# Two Helices on a Greasy Groove: Substitutions in a Minibinder Against a DUF3077 Protein

## The surface being covered

The target is a DUF3077 domain-containing protein from Pseudomonas. The binder covers a mostly greasy surface formed by the target's helices, rich in leucine, valine and alanine, with a few polar and charged residues among them. Every structure here is modelled, and every gain, loss or tie is a computed estimate, not a measurement.

Target sequence: MDQATYAIPDSVNLEAALAQASDLLRCAGASASEAGNGLSGHSRSLVLSCMHLVELAKAYVDKSLDGVTTH

Starting binder sequence: SLIKNIKNALEIAEFLSELSRILAKILSSNSSSDDDDDDDDDDDDDDDDKTRKAIRIIQYQIDIDFKLRKRLDKILEKLKKEEEEEEEEEEEE

Predicted starting complex, target first:
Amino acid sequence: MDQATYAIPDSVNLEAALAQASDLLRCAGASASEAGNGLSGHSRSLVLSCMHLVELAKAYVDKSLDGVTTH
Amino acid sequence: SLIKNIKNALEIAEFLSELSRILAKILSSNSSSDDDDDDDDDDDDDDDDKTRKAIRIIQYQIDIDFKLRKRLDKILEKLKKEEEEEEEEEEEE
Repeated sequence: MDQATYAIPDSVNLEAALAQASDLLRCAGASASEAGNGLSGHSRSLVLSCMHLVELAKAYVDKSLDGVTTH
Repeated sequence: SLIKNIKNALEIAEFLSELSRILAKILSSNSSSDDDDDDDDDDDDDDDDKTRKAIRIIQYQIDIDFKLRKRLDKILEKLKKEEEEEEEEEEEE
């Protein structure tokens, strides 16, 4: 019975995985914003589009996390 | 809805991956295609340094997106498996 090594409860693993996904998206958004600050023209527009996609993906992850953590 | 929310996030992450790769390629091409510039202008030096920094940040974002997609895919698979198990238990009649 070596469950202590890698036997993690599914509910805890799901909530932790969603929280980490949300944090990764937060980091990606900050990175995109910083990259855009150093750019102009079409390159800046593309980075800002990436930032908007990151924000949208984070909204879906956060909504999923909210459903898991509140119920 | 939970599965749907995660599917939506995964689709966006896949699109983000394509945009990030395109952006990194564009920035790398612009940065390396102009080498007959001298470094007299400080503003030009700042602009080139900002471009290299942006490339590193975009590459980091691609790595984050890869980790995000793997994590979301695992979560989605786990949730679909749980949904299938509940349906099988409900069909016992």

The binder is a 93-residue minibinder with two helices joined by an aspartate-rich linker. In the starting model, helix 1 lies along target residues Leu46, Val47, Cys50, Leu53, Val54, Ala57 and Tyr60, with its first turns near Ser64 and Val68. Helix 2 covers Leu14, Ala17, Leu18, Ala21, Leu24 and Leu25, then Ser31, Glu34 and Ala35. Polar contacts sit among the greasy ones: binder Lys53 forms a salt bridge with target Glu34, and binder Arg71 hydrogen-bonds to target Gln20. Binder Glu82 lies near target Asp10, which has the same charge.

Each step below asks what a substitution does to the parent sequence, the best design so far. Try to answer before reading on.

## Step 1: Lys74Ile

What happens when Lys74, on helix 2 of the binder, gives up its charge for a greasy side chain?

Prediction: affinity is essentially unchanged, and the parent sequence stays as it is. Neither Lys74 nor Ile74 has a steady contact with the target. Probably the new side chain simply has nothing to pack against.

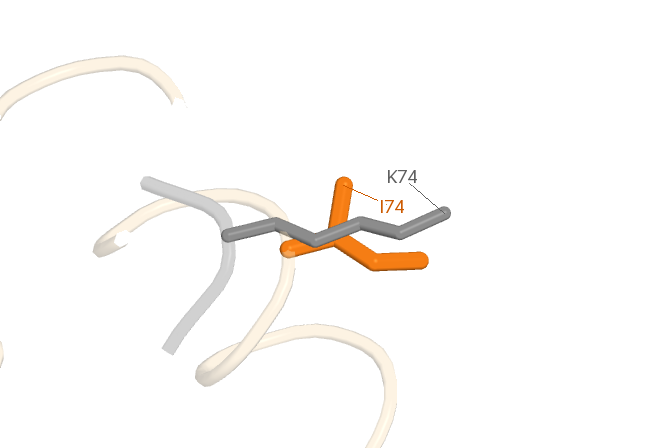
Close-up of Lys74Ile, with the old side chain gray and the new one orange; target residues are blue in these views, but none is close enough to be drawn here. Throughout, dashed lines are the polar contacts of just the one model drawn; only those that persist from model to model count as bonds in the text.

## Step 2: Ile26Val + Ile58Leu + Leu68Ser

Ile26 grazes target Ser43 and Leu46 from helix 1. On helix 2, Ile58 lies beside target Ala35, and Leu68 packs against Ala21 and Leu25. How does the complex respond when all three change?

Prediction: the trio is a far poorer predicted binder, and none of it is kept. The model finds no reliable placement for the variant, so its new contacts cannot be read. Small, polar Ser68 in a greasy spot is a plausible cause, but the step does not isolate it.

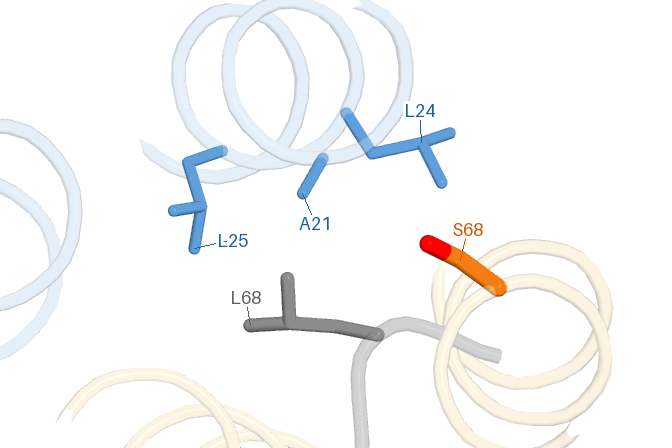
Close-up of Leu68Ser, with target residues Ala21, Leu24 and Leu25.

## Step 3: Leu2Asp + Ile12Leu + Leu19Ile + Ile57Leu

Can an acid replace Leu2 at the start of helix 1 while three greasy residues facing the target, 12, 19 and 57, are exchanged for close relatives?

Prediction: no real change in affinity, so the parent sequence stands. Asp2 only grazes target Ser64 and Val68, where Leu2 packed on them. Leu12 keeps Leu56, Ala57 and Tyr60 but lets go of Leu53, and Ile19 keeps Cys50 and Leu53. Leu57 holds Glu34 and Ala35, and its backbone hydrogen-bonds to Ser31. Binder Ile6 gains Ser64. The tie may reflect how alike leucine and isoleucine are in size and greasiness.

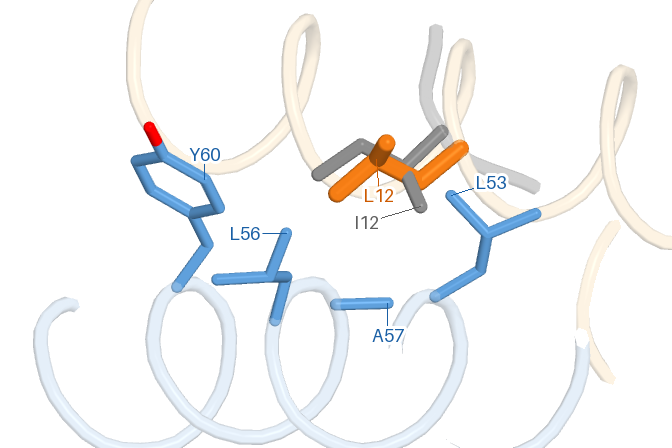
Close-up of Ile12Leu, with target residues Leu53, Leu56, Ala57 and Tyr60.

## Step 4: Leu23Ile + Lys50Asp + Glu82Arg

Leu23 packs on target Ser43, Leu46 and Val47. Lys50, at the start of helix 2, rests on Gly38, and Glu82 sits near Asp10. What follows from reshaping the first and reversing the charge of the other two?

Prediction: the trio is expected to enhance affinity, and all three substitutions carry forward. Ile23 keeps Leu46 and Val47, and Asp50 still rests on Gly38. Arg82 now lightly touches target Leu14 and Val68. Elsewhere, Ile6 gains Ser64, Ile58 gains Val47, and Leu2 trades Val68 for Gly67. Removing a like charge near Asp10 may help, though the three effects are not separated.

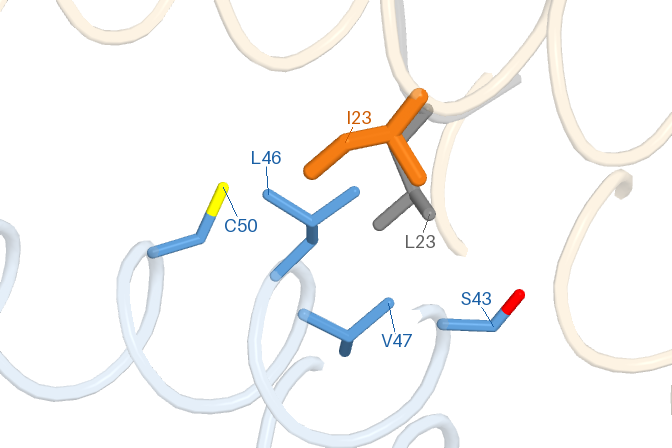
Close-up of Leu23Ile, with target residues Ser43, Leu46, Val47 and Cys50.

## Step 5: Ile6Tyr + Ile12Met + Leu19Trp + Ile75Val

Is there room for aromatic rings at helix 1 positions 6 and 19, which pack on target Ser64 and Cys50? In the same step, Ile12 becomes methionine, and Ile75, which packs on Leu14, Ala17 and Leu18 from helix 2, is trimmed to valine.

Prediction: affinity falls steeply, and the parent sequence is retained. With no dependable pose for the variant, the replacement contacts are unknown. The added bulk of Tyr6 and Trp19 may be hard to accommodate, but four simultaneous changes leave the cause open.

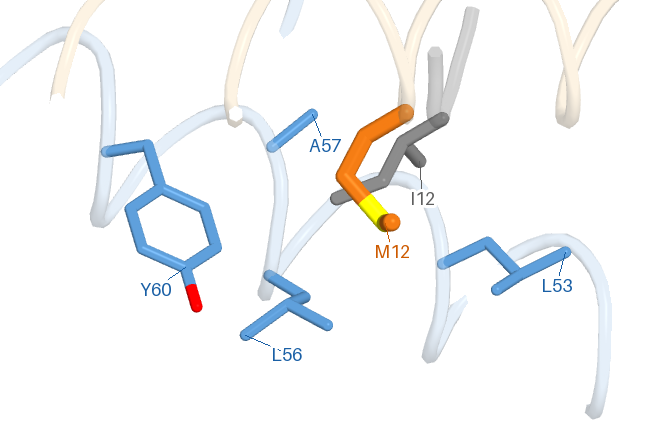
Close-up of Ile12Met, with target residues Leu53, Leu56, Ala57 and Tyr60.

## Step 6: Asn5Glu + Gln61Ser + Ile75Phe

Asn5 packs on target Tyr60. On helix 2, the Gln61 side chain hydrogen-bonds to the backbone of target Ala28, and Ile75 packs on Leu14, Ala17 and Leu18. Do a charge, a shorter polar group and a ring serve as well?

Prediction: the combination is predicted to destabilize the complex severely, and it is dropped. Again the model cannot place the variant with confidence. Perhaps Phe75 is too large for a space that isoleucine already fills, but the blame cannot be assigned.

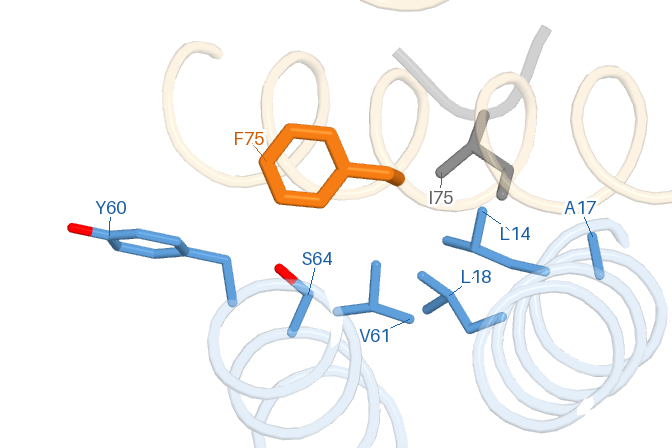
Close-up of Ile75Phe, the variant laid onto the earlier design's pose, with target residues Leu14, Ala17, Leu18, Tyr60, Val61 and Ser64.

## Step 7: Leu16Val + Ile58Val + Arg71His + Leu79Trp

Leu16 packs on target Cys50, Leu53 and Val54, Ile58 on Val47, Arg71 on Leu24, and Leu79 on Leu14. What if the first two shrink, the third becomes histidine and the last becomes tryptophan?

Prediction: predicted affinity is lower, and the parent sequence holds. Val16 loses Cys50, Val58 loses Val47, and Trp79 has no steady contact. His71 does gain a side-chain hydrogen bond to the backbone of target Ala17 and packs there, while Ile6 reaches Leu18. A likely factor is that valine is too small to keep the greasy contacts at 16 and 58.

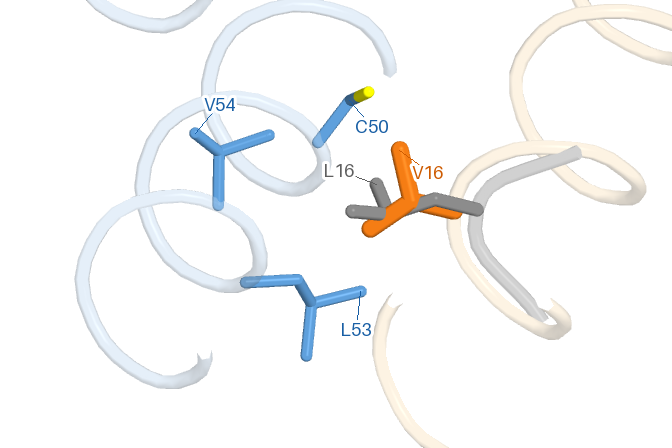
Close-up of Leu16Val, with target residues Cys50, Leu53 and Val54.

## Step 8: Leu2Asn

Leu2 packs on target Ser64 and Gly67, and its backbone hydrogen-bonds to Ser64. Does this end of helix 1 need a greasy side chain?

Prediction: Asn2 binds about as well as Leu2, and the parent sequence does not change. The packing on Ser64 and Gly67 remains, but the backbone hydrogen bond is gone. A polar side chain may be tolerated because Ser64 is itself polar.

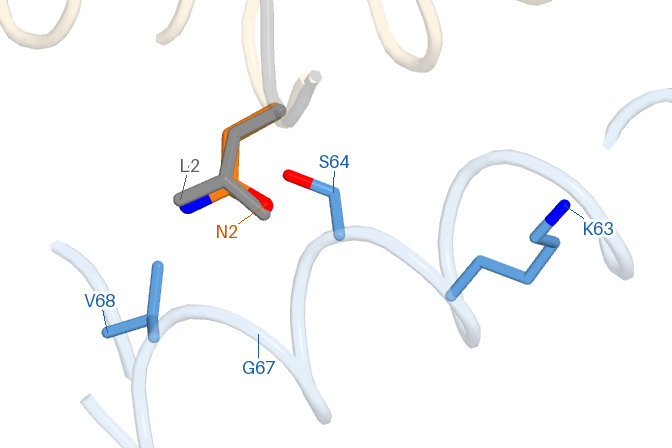
Close-up of Leu2Asn, with target residues Lys63, Ser64, Gly67 and Val68.

## Step 9: Leu2Asn + Ile57Leu + Lys78Glu

What does Leu2Asn do in company? Here it joins Ile57Leu, at a position packed on target Ser31 and Ala35, and Lys78Glu, where the lysine brushes Asn13 and Leu14.

Prediction: this is a better predicted binder, and all three substitutions join the parent sequence. Leu57 adds target Glu34 to its packing, and its backbone hydrogen-bonds to Ser31. Asn2 keeps only Ser64, Glu78 touches nothing steadily, and Gln61 loses its hydrogen bond to Ala28. Since Leu2Asn alone is neutral, the gain probably involves one or both of its partners, but the contacts do not settle which.

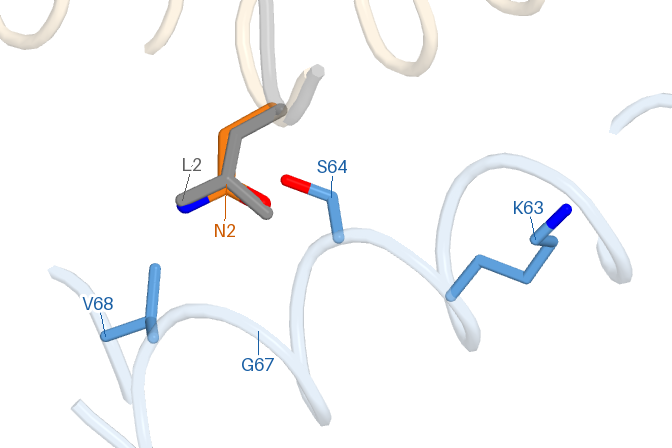
Close-up of Leu2Asn in this combination, with target residues Lys63, Ser64, Gly67 and Val68.

## Step 10: Thr51Ala

Thr51, near the start of helix 2, lightly touches target Leu39. Does its hydroxyl matter?

Prediction: the two versions are level, and the parent sequence keeps Thr51. Alanine makes the same light touch on Leu39. With so little contact on either side, there is probably little to gain or lose.

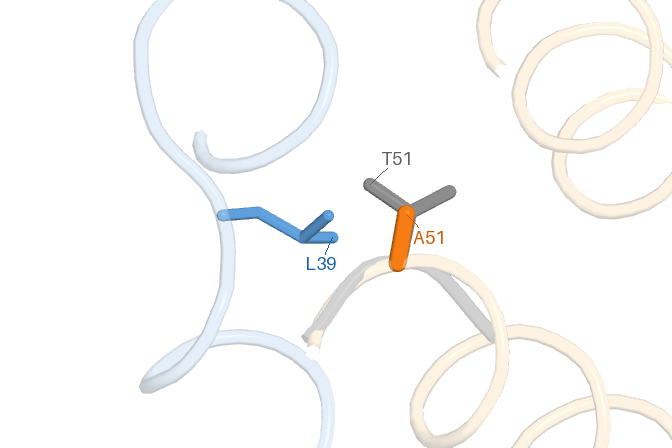
Close-up of Thr51Ala, with target residue Leu39.

## Step 11: Leu79Ala

Leu79, late in helix 2, makes only light contact with target Leu14 and Ser64. Can it be cut back to alanine?

Prediction: the substitution is expected to reduce affinity, and leucine stays. Ala79 has no steady contact. Other binder residues lose ground too: Asn5 on Tyr60, Ile6 on Ser64 and Ile12 on Leu53, while Ile26 gains Leu46. Because this is a single substitution, the loss belongs to it, probably because alanine offers too little greasy surface.

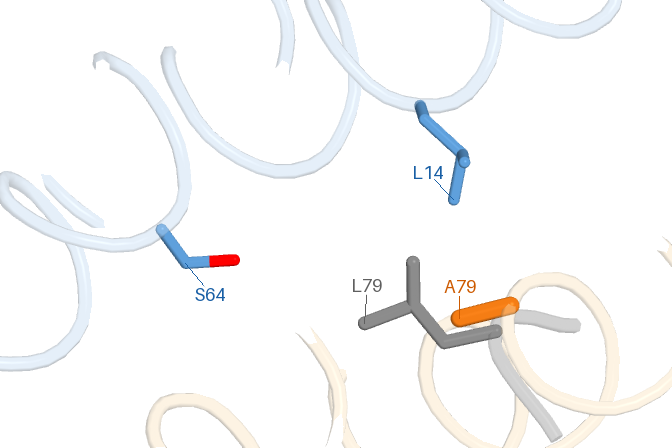
Close-up of Leu79Ala, with target residues Leu14 and Ser64.

## Step 12: Asn5Asp + Ala9Ile + Tyr60Phe

On helix 1, Asn5 packs on target Tyr60 and Lys63, and Ala9 grazes Ala57, Tyr60 and Val61. On helix 2, the binder's own Tyr60 brushes target Ser31. How do an acid, a larger greasy group and a lost hydroxyl fare together?

Prediction: predicted affinity is far lower, and none of the three is adopted. No trustworthy pose emerges to show the new contacts. Ile9 may be too bulky where small alanine already lies close to the target, but the step does not test it alone.

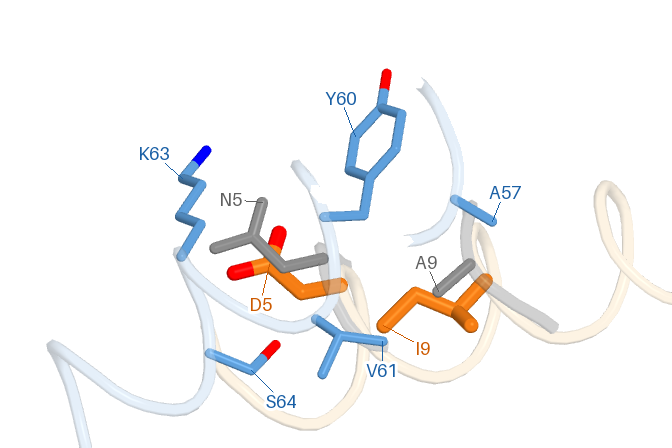
Close-up of Ala9Ile and Asn5Asp, with target residues Ala57, Tyr60, Val61, Lys63 and Ser64.

## Step 13: Leu27Lys

Leu27, near the end of helix 1, packs on target Leu39. Would a long, charged side chain do the same job?

Prediction: Lys27 is a poorer predicted binder, so Leu27 remains. The lysine still packs on Leu39, but binder Asp50 loses its contact with Gly38. The likely reason is that a charge is a poor match for greasy Leu39, even when the contact persists.

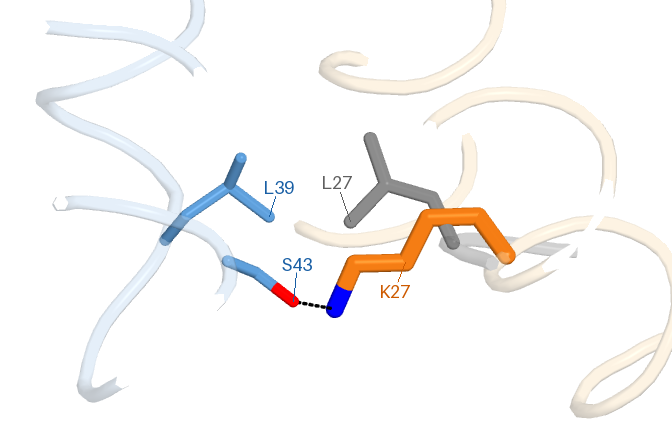
Close-up of Leu27Lys, with target residues Leu39 and Ser43.

## Step 14: Ile12Leu + Ile26Thr + Asp65Phe + Arg71Leu

What if helix 2 trades two charged residues for greasy ones? Asp65 has no steady contact, and Arg71 packs on and hydrogen-bonds to target Gln20. On helix 1, Ile12 becomes leucine and lightly placed Ile26 becomes threonine.

Prediction: predicted affinity rises, and all four substitutions carry forward. Phe65 packs on target Ala28 and Val54. Leu71 gives up the hydrogen bond but covers Ala17, Gln20 and Ala21. Leu12 keeps all its partners except Leu53, and Thr26 makes no steady contact. Gln61 now hydrogen-bonds through its side chain to the backbone of Ala32. Added greasy contact on helix 2 is the likeliest source of the gain, though the four are not tested apart.

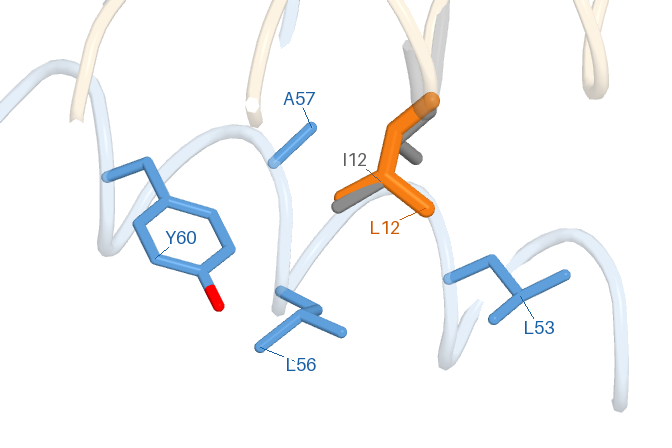
Close-up of Ile12Leu, with target residues Leu53, Leu56, Ala57 and Tyr60.

## Step 15: Gln61Asp

Gln61 packs on target Ala32 and hydrogen-bonds to its backbone. Can a shorter, acidic side chain take over?

Prediction: Asp61 is predicted to stabilize the complex, and it enters the parent sequence. It gives up Ala32, packs on Ala28 and hydrogen-bonds to Ser31. Around it, binder Asn30 gains a hydrogen bond to Ser43 and Ile58 packs on Ala35 and Val47, while Leu68 loses Leu24. The gain belongs to this one substitution, and the polar match with Ser31 may explain it.

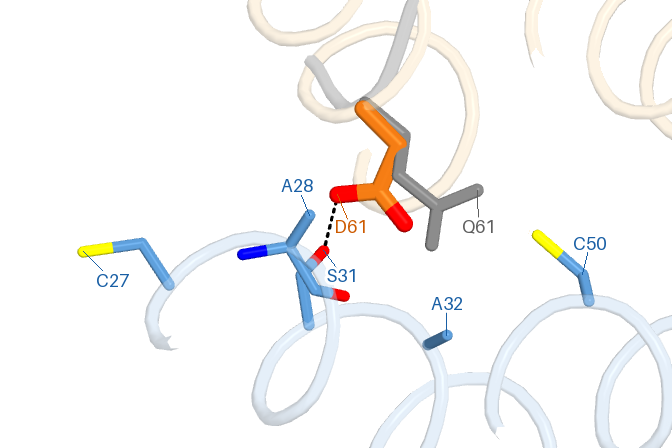
Close-up of Gln61Asp, with target residues Cys27, Ala28, Ser31, Ala32 and Cys50.

## Step 16: Leu16Tyr + Leu27Met + Ala54Trp + Leu68His

Four residues that pack on the target change at once: Leu16 on Cys50, Leu53 and Val54; Leu27 on Leu39; Ala54 on Ala35 and Leu39; and Leu68 on Ala21 and Leu25. Can the interface take the larger rings and the histidine?

Prediction: the set is expected to reduce affinity drastically, and the parent sequence is untouched. The variant has no pose firm enough to interpret. Tyr16 and Trp54 may be too bulky for closely packed positions, but no single change can be blamed.

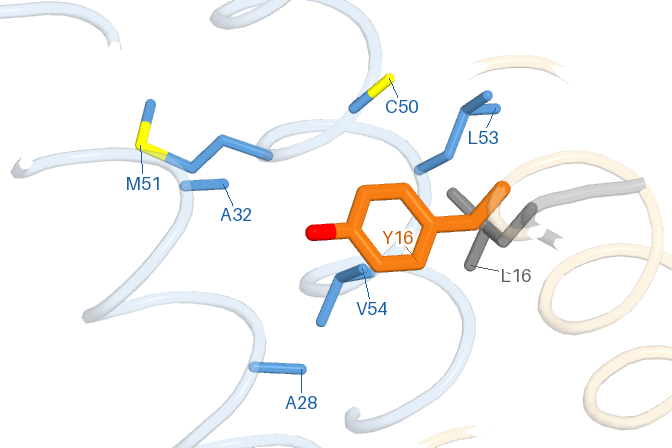
Close-up of Leu16Tyr, with target residues Ala28, Ala32, Cys50, Met51, Leu53 and Val54.

## Step 17: Asn2Ser + Asn8Ile + Leu12Met + Lys74Phe

Asn2 sits lightly near target Lys63, Ser64, Gly67 and Val68. Asn8 packs on Tyr60, Leu12 on Leu56, Ala57 and Tyr60, and Lys74 on nothing steady. Do new side chains at all four add anything?

Prediction: affinity holds level, and the parent sequence is kept. Ser2 packs on Ser64, Ile8 stays on Tyr60, Met12 regains Leu53, and Phe74 finds Ala17. Arg82 gains Ser11, but Asn30 loses its hydrogen bond to Ser43 and Glu78 loses Leu14. These gains and losses may offset one another.

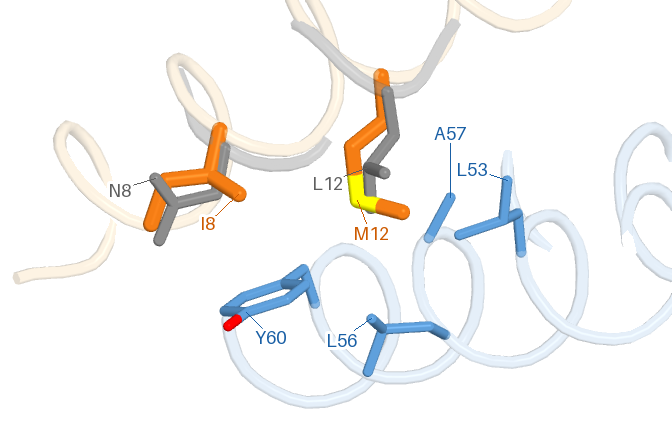
Close-up of Leu12Met and Asn8Ile, with target residues Leu53, Leu56, Ala57 and Tyr60.

## Step 18: Leu12Ala + Leu19Tyr + Leu68Ile + Leu79Arg

Four leucines change here: 12, on target Leu56, Ala57 and Tyr60; 19, on Cys50; 68, on Ala21 and Leu25; and 79, on Leu14. Are their replacements equal to the task?

Prediction: predicted affinity drops, and all four leucines stay. Ala12 keeps only Ala57. Tyr19 packs on Ser49, Cys50 and Leu53, and its side chain hydrogen-bonds to the backbone of Leu46. Ile68 swaps Ala21 for Leu24, and Arg79 still reaches Leu14. Asn5 loses Tyr60, and Glu78 and Arg82 both lose Leu14. The small size of Ala12 is a reasonable suspect, not a proven one.

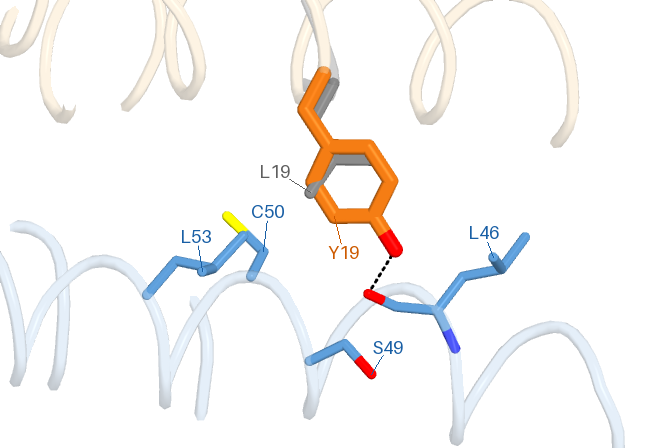
Close-up of Leu19Tyr, with target residues Leu46, Ser49, Cys50 and Leu53.

## Step 19: Leu16Ser + Leu57Ile + Ile58Arg + Leu68Phe

What if polar and charged groups enter at 16 and 58, while 57 returns to isoleucine and 68 takes a ring?

Prediction: this is a much poorer predicted binder, and the parent sequence stands. The Ser16 side chain hydrogen-bonds to the backbone of target Cys50 and packs on Leu53, but Val54 is lost. Ile57 drops Glu34 and the backbone hydrogen bond to Ser31. Arg58 loses Ala35 and Val47. Phe68 keeps Ala21 and Leu25 and adds Val61, and Ala9 gains Ala57. Elsewhere, Asn30 loses Ser43, Asp50 loses Gly38, and Lys53 loses its salt bridge with Glu34. Ser16 and Arg58 probably suit their greasy surroundings poorly, though the effects remain combined.

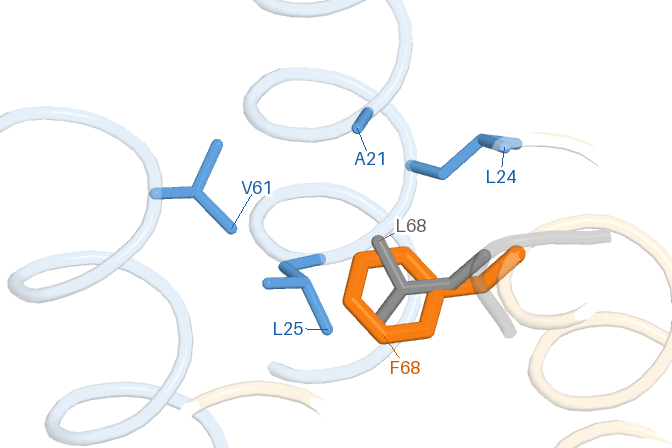
Close-up of Leu68Phe, with target residues Ala21, Leu24, Leu25 and Val61.

## The best design

The best design is the parent sequence as it stands after Gln61Asp. It carries the substitutions from steps 4, 9, 14 and 15, and its predicted affinity is far higher than that of the starting binder.

Best binder sequence: SNIKNIKNALELAEFLSELSRIIAKTLSSNSSSDDDDDDDDDDDDDDDDDTRKAIRLIQYDIDIFFKLRKLLDKILEELKKREEEEEEEEEEE

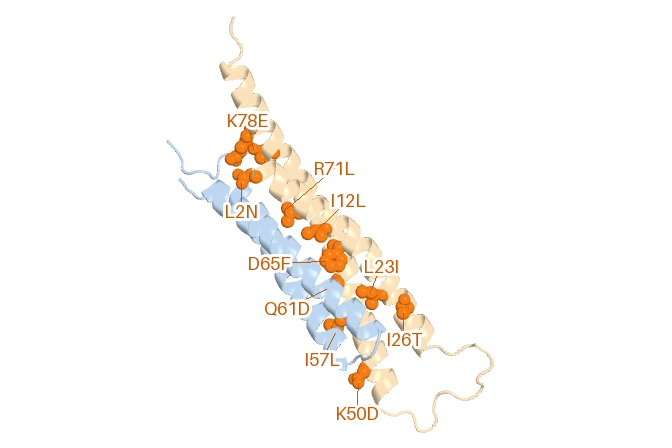
The whole final complex, with the target pale blue, the binder pale orange, and the side chains that differ from the start shown as orange spheres.

## What this target wants from a binder

The predictions favor two helices that present a continuous greasy face. On helix 1, that face runs through Leu12, Leu16, Leu19, Ile23 and Leu27, against target residues from Leu39 to Tyr60. On helix 2, it runs through Leu57, Ile58, Ile64, Phe65, Leu68, Leu71, Ile75 and Leu79, against target residues from Leu14 to Val54.

The firmest lessons come from single substitutions. Position 27 favors leucine over lysine, 79 favors leucine over alanine, and 61 favors aspartate over glutamine, with a hydrogen bond to target Ser31. Positions 2, 51 and 74 look tolerant, since Leu2Asn, Thr51Ala and Lys74Ile each leave affinity about level.

Other lessons are less certain because the edits came together. Every replacement tried at 16, 58, 68 and 75 belongs to a losing group, so keeping Leu16, Ile58, Leu68 and Ile75 is the cautious choice. Position 12 seems to accept leucine or isoleucine, and methionine in one level group, while alanine appears only in a losing one. Leucine at 57, phenylalanine at 65 and leucine at 71 all arrive in winning groups.

As for what to avoid, the predictions warn against putting charged or polar side chains into the greasy face, trimming its leucines, or adding large rings without evidence of room. Phe65 shows that a ring can fit where it finds target Ala28 and Val54. Polar groups look best where they have a partner: Asp61 with Ser31, Lys53 with Glu34, and Asn30 with Ser43. Near target Asp10, a positive residue such as Arg82 seems a safer choice than a negative one.